Computed mutants of a nanobody against a CdiA C-terminal domain

The target is the tRNA nuclease CdiA C-terminal domain-containing protein from Pseudoleptotrichia goodfellowii; the sequence used may be one domain of it.
Target sequence: MYEGKSDIEVKPQGSYKGQQAADYGEKGSVRPDISVKKDGELVETYEVKNYNKENYNSMASKIGEQAIKRAEELPKTATQKIVIDTRGQKITKEIKESVIKKIIEKSNGKIKKENIIFME
The binder is a nanobody of 124 residues, numbered here sequentially along the chain, as is the target.
Starting nanobody sequence: QVQLVESGGSLVQPGGSLRLSCAASGRSLSNFLMGWFRQAPGKEREFVAAIVWIVGITNYADSAKGRFTLSRDNTKNTVYLQMNSLKPDDTAVYYCAAAPISAGRLTPETAAYWGQGTQVTVSS

Predicted complex (target, then binder):
């Protein structure tokens, strides 16, 4: 066996309900795009969004609605994070600030500013 | 499908610094874990550091924490391993590797792609 293996594991499309792992498709479950576990415990989830900038208001509303529902079903140890893939678009500082504010607002603060990441 | 080319290996003095690069080509890295392993003579290949490309999170072996920093450049499809405070024990061939994100971890067993390796020698 090899040494130095990280205790971090990632899982695409993990399903959760009632603060625990759930079967895929179980009614009322949530399914983050990427789950990150450390020492077997879910610590972070990531949503990756690739919207045209003209649709950022709709994107932010959807992110907010999902974040509220996910806060009910994910383990309390998990932090929700958002990746906004802007590659191929010109995104101004003003647009970034506007979308950040709307996500925080629509999520009732479940998503904090430091948890919104722009992929450029 | 994915080709990995390491560079930057050199002879350095103890306490010195070195930056390794791994340029990837062939396809988008968005669905990959990427990182570095190293192998000293007579030893097994050991994990150094990995990054989850799309989200940018990194993790490090205990031997690397606090001294090494892994980063990526999306425009160049390149990962960098910045190595500081180098010790003779860091002498090894350093290999870049990539695994699909569905593998969950970057390990020698999950890695689908490997570079040829670049030699780092810390004088002793």
């Amino acid at each position: 066996m090899y040494e130095g293996k990280s205790d971090i594991e990632v899982k695409p499309q993990g399903s959760y309900k009632g603060q625990q792992a759930a079967d895929y498709g179980e009614k009322g479950s949530v399914r983050p795009d990427i789950s990150v576990k450390k020492d077997g415990e879910l610590v972070e989830t990531y949503e990756v969004k690739n919207y045209n900038k003209e649709n950022y208001n709709s994107m932010a509303s959807k992110i907010g609605e999902q974040a509220i529902k996910r806060a009910e079903e994910l383990p309390k140890t998990a932090t929700q994070k958002i990746v906004i893939d802007t590659r191929g678009q010109k995104i101004t500082k003003e647009i970034k600030e506007s979308v950040i504010k709307k996500i925080i607002e629509k999520s009732n603060g479940k998503i904090k500013k430091e948890n919104i990441i722009f992929m450029e | 499908q994915v080709q990995l080319v390491e560079s930057g290996g050199s002879l350095v003095q103890p306490g010195g610094s070195l930056r390794l690069s791994c340029a990837a080509s062939g396809r988008s890295l968005s669905n990959f874990l990427m990182g570095w392993f190293r192998q000293a003579p007579g030893k097994e290949r050991e994990f150094v550091a990995a990054i989850v490309w799309i989200v940018g999170i990194t993790n490090y072996a205990d031997s690397a924490k606090g001294r090494f920093t892994l980063s990526r450049d999306n425009t160049k499809n390149t990962v960098y391993l910045q190595m500081n405070s180098l010790k003779p024990d860091d002498t090894a061939v350093y290999y870049c590797a990539a695994a699909p994100i569905s593998a969950g971890r970057l390990t020698p067993e999950t890695a689908a792609y490997w570079g040829q390796g670049t030699q780092v020698t810390v004088s002793s």

The site on the target is built mostly from strands. Ile8, Val10, Ile34, Val36, Tyr46, Val48, Val83 and Met119 give it a largely hydrophobic surface, while Glu9, Glu44 and Arg87 add charge. In the starting model, all three CDRs of the nanobody reach this surface. From CDR2, Ile54 sits against target Val48 and Met119, Val55 against Tyr46 and Val83, and Ile57 against Val36 and Tyr46. Asn59, also in CDR2, hydrogen-bonds to target Ser6 and touches Ile8. In CDR1, Ser30 hydrogen-bonds to target Arg87. In CDR3, the backbone of Gly104 hydrogen-bonds to the backbone of target Val10, and Arg105 forms a salt bridge with Glu9. Framework residues Phe47, Arg72 and Asn74 add further contacts.

Structures and outcomes alike come from computational models, and no experiment has yet checked any of them. Each mutant below is compared with the running best, which changes only when a mutant replaces it.

1. The first mutant carries p.Ile54Phe/p.Leu106Ile, in CDR2 and CDR3. It scores far below the starting design, which remains the running best. Ile54 packs against target Val48 and Met119, whereas Leu106 only grazes Tyr2. With both mutations in place, the model no longer settles on a binding arrangement it can trust, so there are no new contacts to read. Phe is bulkier than Ile and may not fit between those target side chains, but the mutations came together and the blame cannot yet be assigned.

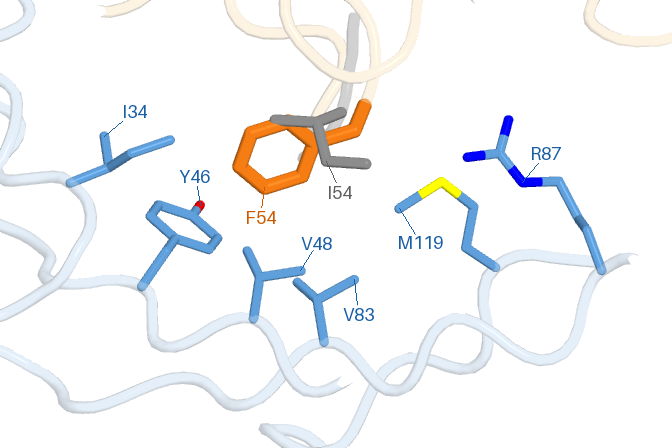
Close-up of p.Ile54Phe, with the old side chain in gray, the new one in orange and the target's residues in blue, among them Ile34, Tyr46, Val48, Val83, Arg87 and Met119. These views use one predicted model apiece and draw its polar contacts as dashes; some don't hold up in repeat predictions, and the text doesn't count them.

2. Next comes p.Ser102Met/p.Thr107Gln, both in CDR3. Predicted affinity is essentially unchanged, and the mutations are not kept. Ser102 has only a marginal contact with target Pro12; Met102 packs against it properly. At position 107, Gln rests on target Tyr2 just as Thr did. The extra contact of a longer, nonpolar side chain with Pro12 apparently adds little here.

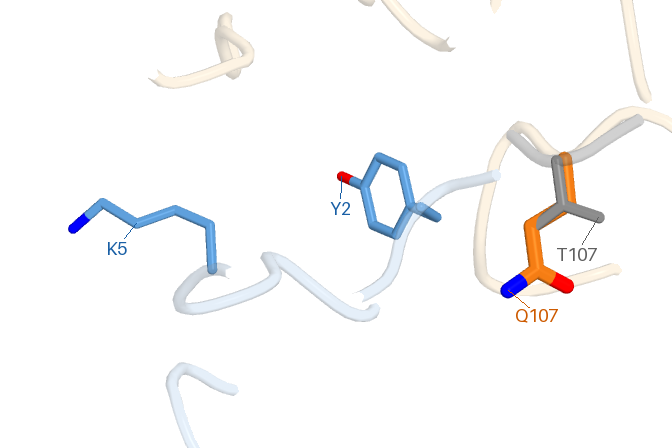
Close-up of p.Thr107Gln, with target residues Tyr2 and Lys5.

3. The mutant p.Val52Ser/p.Val55Asp changes two CDR2 residues. It scores far below the running best, which is still the starting design. Val55 packs on target Tyr46 and Val83, and Val52 lightly touches Val10. Once both are replaced, the predicted complex loses its confident arrangement. A likely reason is that the pair puts a negative charge and a small polar group where the target offers mainly hydrophobic side chains. How much each mutation contributes is unknown.

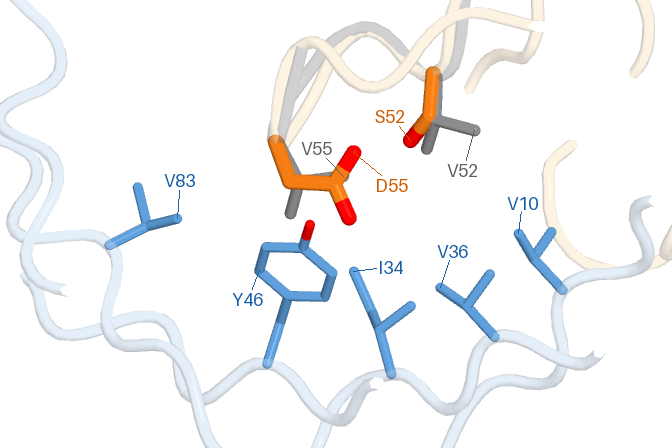
Close-up of p.Val55Asp and p.Val52Ser, with the mutant laid onto the earlier design's pose and target residues Val10, Ile34, Val36, Tyr46 and Val83 shown.

4. A single CDR2 mutation follows, p.Asn59Tyr. It scores level with the running best and is not carried forward. Asn59 hydrogen-bonds to target Ser6 and touches Ile8; Tyr59 packs on both residues instead. The modelled pose also shifts. Val52 now packs on target Val10 and Ile101 on Pro12, but Ser30 loses its hydrogen bond to Arg87, Phe47 its contact with Tyr2, and Ile57 its contact with Val36. These gains and losses may roughly cancel.

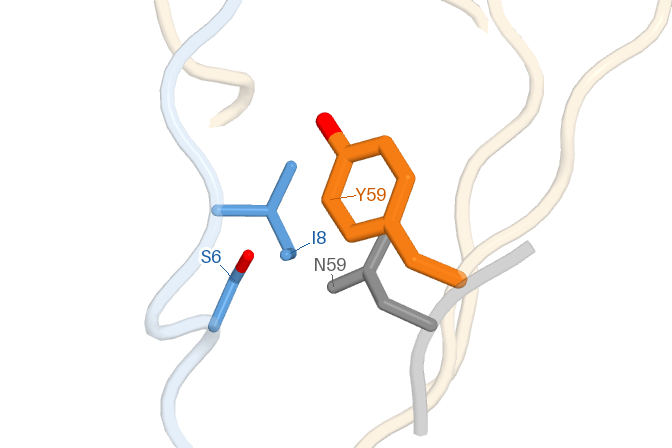
Close-up of p.Asn59Tyr, with target residues Ser6 and Ile8.

5. In p.Trp53Phe, one CDR2 aromatic residue replaces another. Predicted affinity is lower, a plain loss though not among the largest, and the running best stands. Trp53 makes only a slight contact with target Met119, and with Phe53 the model gives no dependable pose. Phe is smaller than Trp, but so slight a contact does not explain the loss.

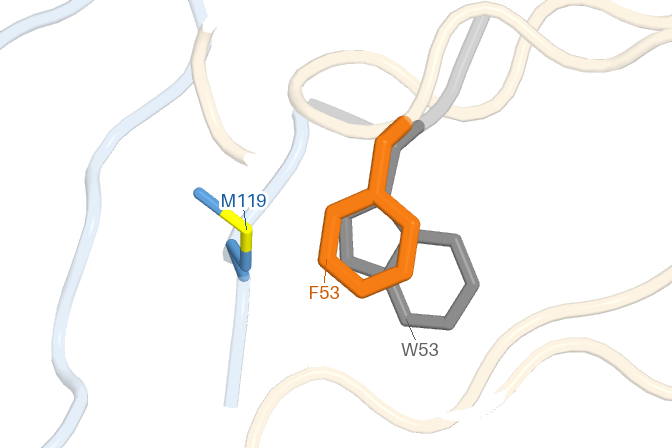
Close-up of p.Trp53Phe, with target residue Met119.

6. Position 102 in CDR3 is changed again, this time as p.Ser102Lys alone. The mutant scores about the same as the running best and is set aside. Like Ser102, Lys102 only brushes target Pro12, despite its longer, charged side chain. Elsewhere, framework residue Phe47 loses its contact with target Tyr2. The nearly unchanged contact at position 102 is consistent with the flat result.

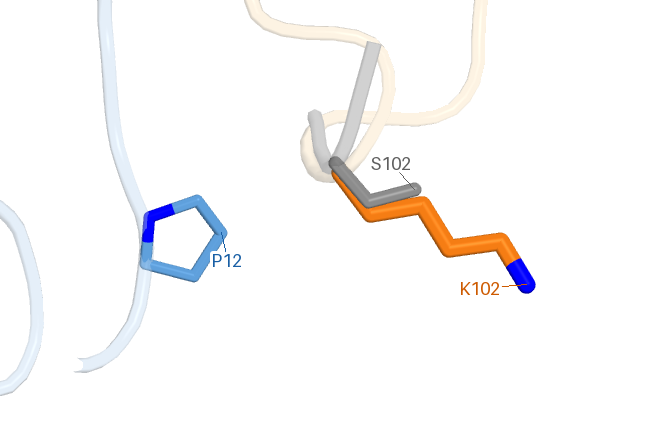
Close-up of p.Ser102Lys, with target residue Pro12.

7. The mutant p.Leu33Ile/p.Ile57Tyr pairs a CDR1 mutation with one in CDR2. Predicted affinity is higher, and this mutant becomes the running best. Leu33 barely met target Val10, whereas Ile33 packs on it. Ile57 sat against target Val36 and Tyr46; Tyr57 now packs on Ile8, Val36 and Glu44. The larger aromatic side chain probably covers more of the strand surface, but the two mutations were made together, so neither can claim the gain alone.

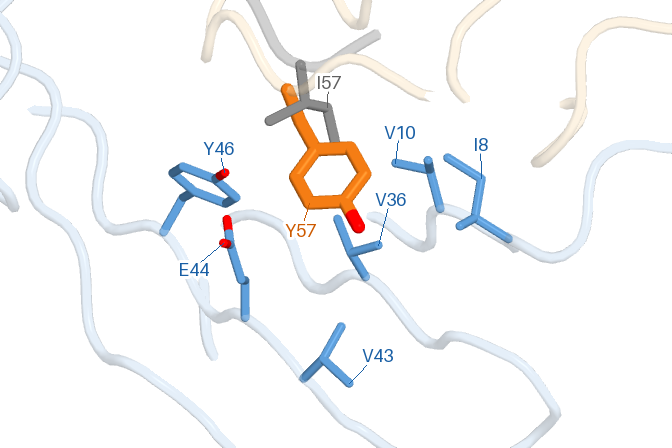
Close-up of p.Ile57Tyr, with target residues Ile8, Val10, Val36, Val43, Glu44 and Tyr46.

8. Both of those positions change again in p.Ile33Pro/p.Tyr57Phe. This mutant scores far below the running best, which keeps Ile33 and Tyr57. Before the change, Ile33 packs on target Val10, and Tyr57 on Ile8, Val36 and Glu44; afterward, no reliable pose remains. Pro restricts the backbone, which could disturb CDR1, while Phe differs from Tyr only by lacking the hydroxyl. Proline is therefore the likelier culprit, though the pair does not prove it.

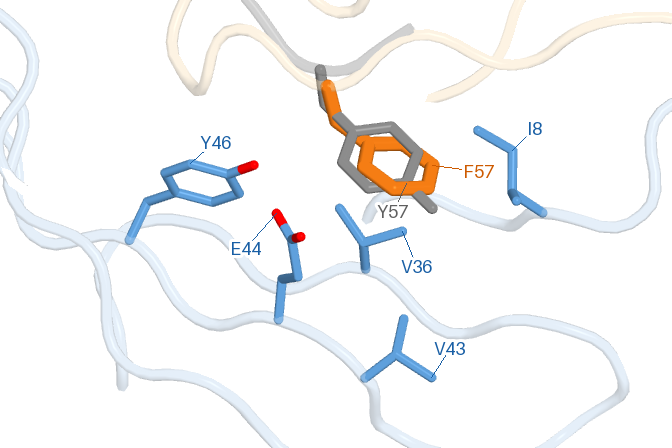
Close-up of p.Tyr57Phe, with the mutant laid onto the earlier design's pose and target residues Ile8, Val36, Val43, Glu44 and Tyr46 shown.

9. The CDR1 mutation p.Ser28Asp adds a negative charge. Its score matches the running best, so it is not adopted. Ser28 has no steady contact with the target, while Asp28 forms a modelled salt bridge with target Arg87. Opposite charges account for the new contact, but the contacts do not show why it brings no predicted benefit.

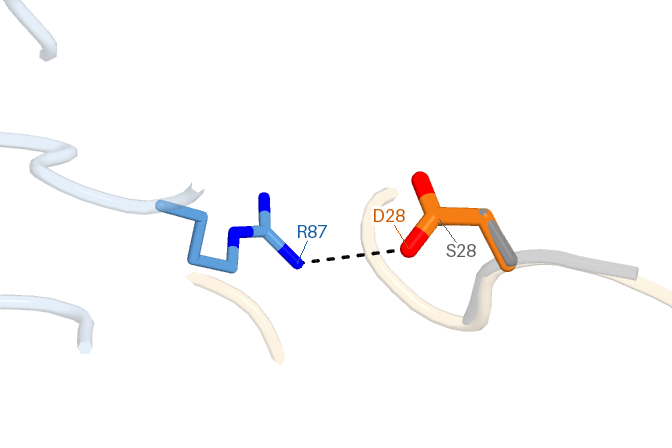
Close-up of p.Ser28Asp, with target residue Arg87.

10. Here p.Ile54Phe returns by itself, now in a nanobody with Ile33 and Tyr57. It scores far below the running best, and Ile54 stays. The original side chain packs on target Val48 and Met119; with Phe54, the model again finds no convincing way to dock the nanobody. The larger aromatic ring is probably a poor fit at this position. Because the mutation stands alone, the loss belongs to it in this background, and it may well explain much of the first mutant's failure too.

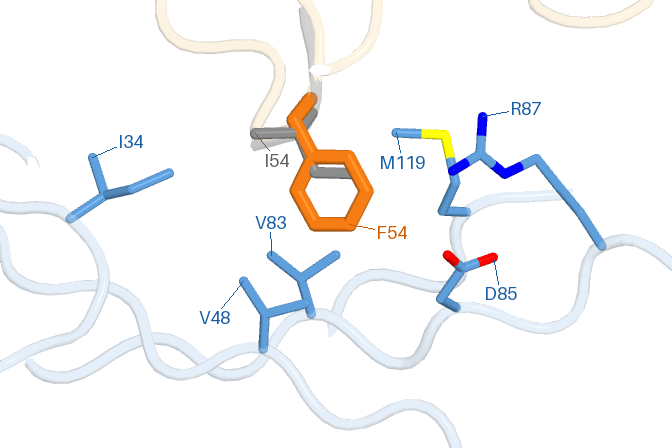
Close-up of p.Ile54Phe, with target residues Ile34, Val48, Val83, Asp85, Arg87 and Met119.

11. The mutation p.Ser30Asp, in CDR1, places a negative charge two residues along from position 28. Predicted affinity is higher, and the mutant becomes the running best. Ser30 hydrogen-bonds to target Arg87; Asp30 instead forms salt bridges with target Arg31 and Arg87, although it also lies near the like-charged Asp85. Asn74 loses a contact with Arg87, and Ile101 one with Val10. Attraction to the two arginines plausibly outweighs these costs, and as a single mutation it earns the predicted gain.

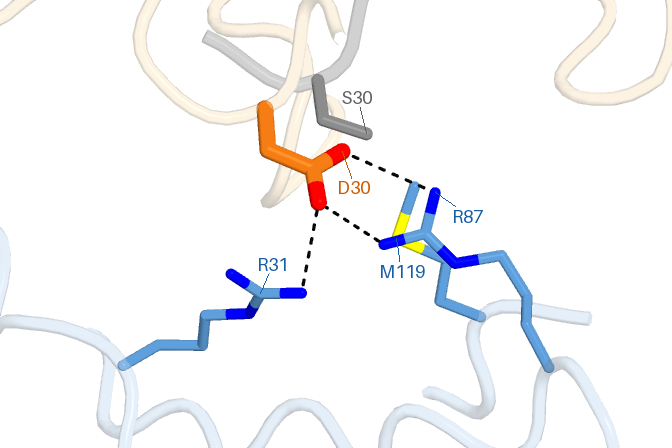
Close-up of p.Ser30Asp, with target residues Arg31, Arg87 and Met119.

12. With Asp30, Ile33 and Tyr57 in place, p.Ser102Lys is tried once more. The score is about the same as that of the running best, so Ser102 is retained. Lys102 still only skims target Pro12, and Asp30 loses its salt bridge with target Arg31. As in the earlier background, the added length and charge find no substantial partner on the target.

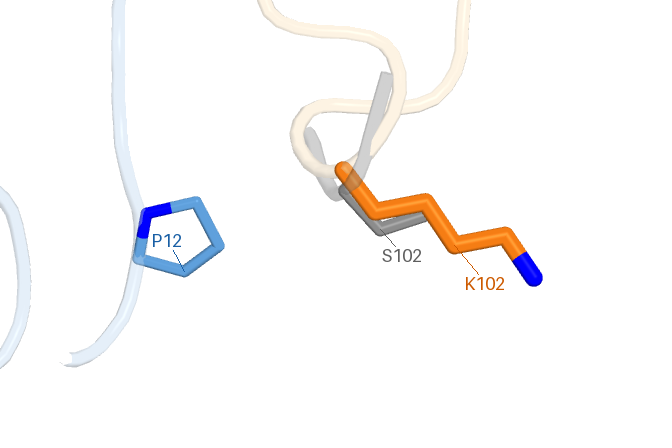
Close-up of p.Ser102Lys, with target residue Pro12.

13. The mutant p.Asn59Tyr/p.Ser102Thr combines a CDR2 mutation with one in CDR3. It scores above the running best and replaces it. Asn59 hydrogen-bonds to target Ser6 and touches Ile8, while Tyr59 packs on both; Thr102, like Ser102, has little contact with Pro12. Ile101 now packs on target Val10 and Ile34 but leaves Pro12, Asp30 loses Arg31, and Tyr57 loses Ile8. The broader aromatic surface of Tyr59 may contribute, yet p.Asn59Tyr alone was neutral in the starting design, and the credit remains shared.

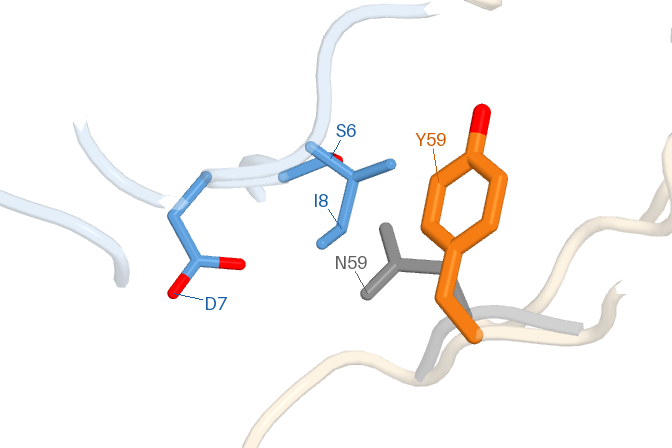
Close-up of p.Asn59Tyr, with target residues Ser6, Asp7 and Ile8.

14. In CDR1, p.Phe32Tyr adds a hydroxyl to an aromatic ring. There is no appreciable change in predicted affinity, and Phe32 is kept. Neither side chain has a steady contact with the target. Arg105 loses a hydrogen bond from its side chain to the backbone of target Ser6, without a visible penalty. The absence of direct contact at position 32 fits the neutral result.

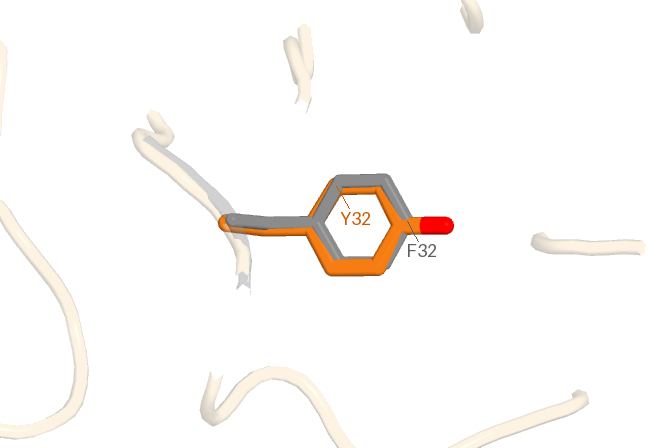
Close-up of p.Phe32Tyr, where no target residue lies close enough to be drawn.

15. The last mutant, p.Val52Thr/p.Gly104Asn, alters CDR2 and CDR3. It scores far below the running best and is rejected. Val52 packs on target Val10, and the backbone of Gly104 hydrogen-bonds to the backbone of the same residue. With both mutations present, the predicted pose is no longer trustworthy. Asn adds a side chain where Gly has none, which may crowd this close approach, but the contribution of Thr52 cannot be separated.

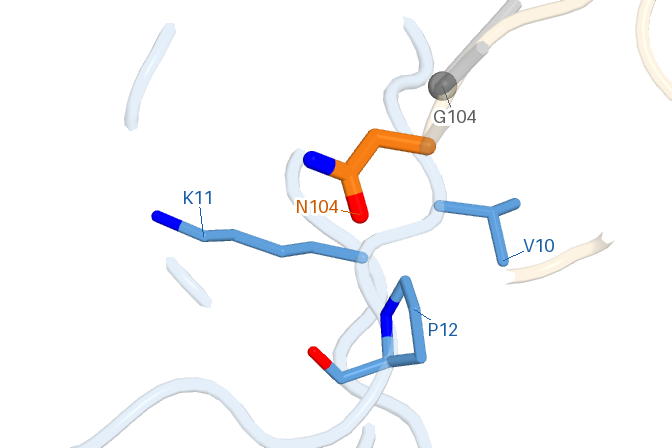
Close-up of p.Gly104Asn, with target residues Val10, Lys11 and Pro12.

The overall best is therefore the mutant from paragraph 13, which carries p.Ser30Asp/p.Leu33Ile/p.Ile57Tyr/p.Asn59Tyr/p.Ser102Thr relative to the start. It scores far above the starting design, and its interface is modelled with confidence.
Final nanobody sequence: QVQLVESGGSLVQPGGSLRLSCAASGRSLDNFIMGWFRQAPGKEREFVAAIVWIVGYTYYADSAKGRFTLSRDNTKNTVYLQMNSLKPDDTAVYYCAAAPITAGRLTPETAAYWGQGTQVTVSS

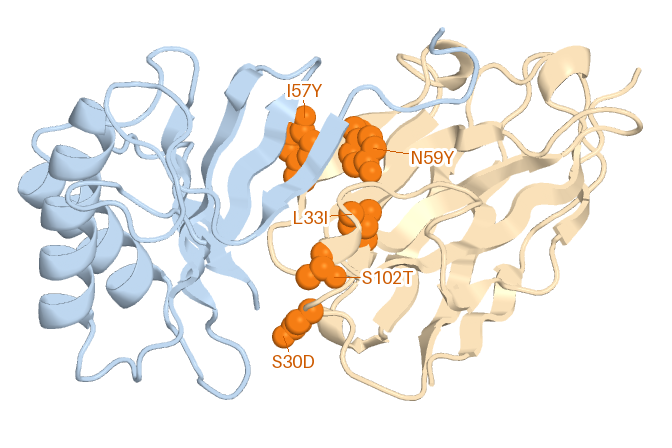
The whole final complex, with the target in pale blue, the binder in pale orange and the side chains that differ from the start as orange spheres.

What this target wants, as far as the predictions go, is a hydrophobic CDR2 with charge placed beside it. At binder position 54 they favor Ile against target Val48 and Met119, and they disfavor Phe in both backgrounds tried. Val is the safe choice at 55, facing Tyr46 and Val83, and at 52, facing Val10; polar or charged replacements there coincided with large losses, though always in pairs. Trp53 is also worth keeping, for reasons its contacts leave unclear.

Tyr at 57 and 59 suits the surface around target Ile8, Val36, Glu44 and Tyr46. The support is shared, however: Tyr57 arrived with Ile33, and Tyr59 helped only alongside Thr102 in a later background. Ile33 is a reasonable partner for target Val10, and Pro there is best avoided.

For charge, Asp30 is the clearest case, since it improved the prediction alone by engaging target Arg87. Asp28 reached the same arginine without benefit, so position matters as well as charge. In CDR3, the predictions favor keeping Gly104, whose backbone pairs with target Val10. Arg105 is a sensible residue to retain near target Glu9, though it was never varied. Position 102 matters less: Met, in a pair, and Lys, alone, changed little.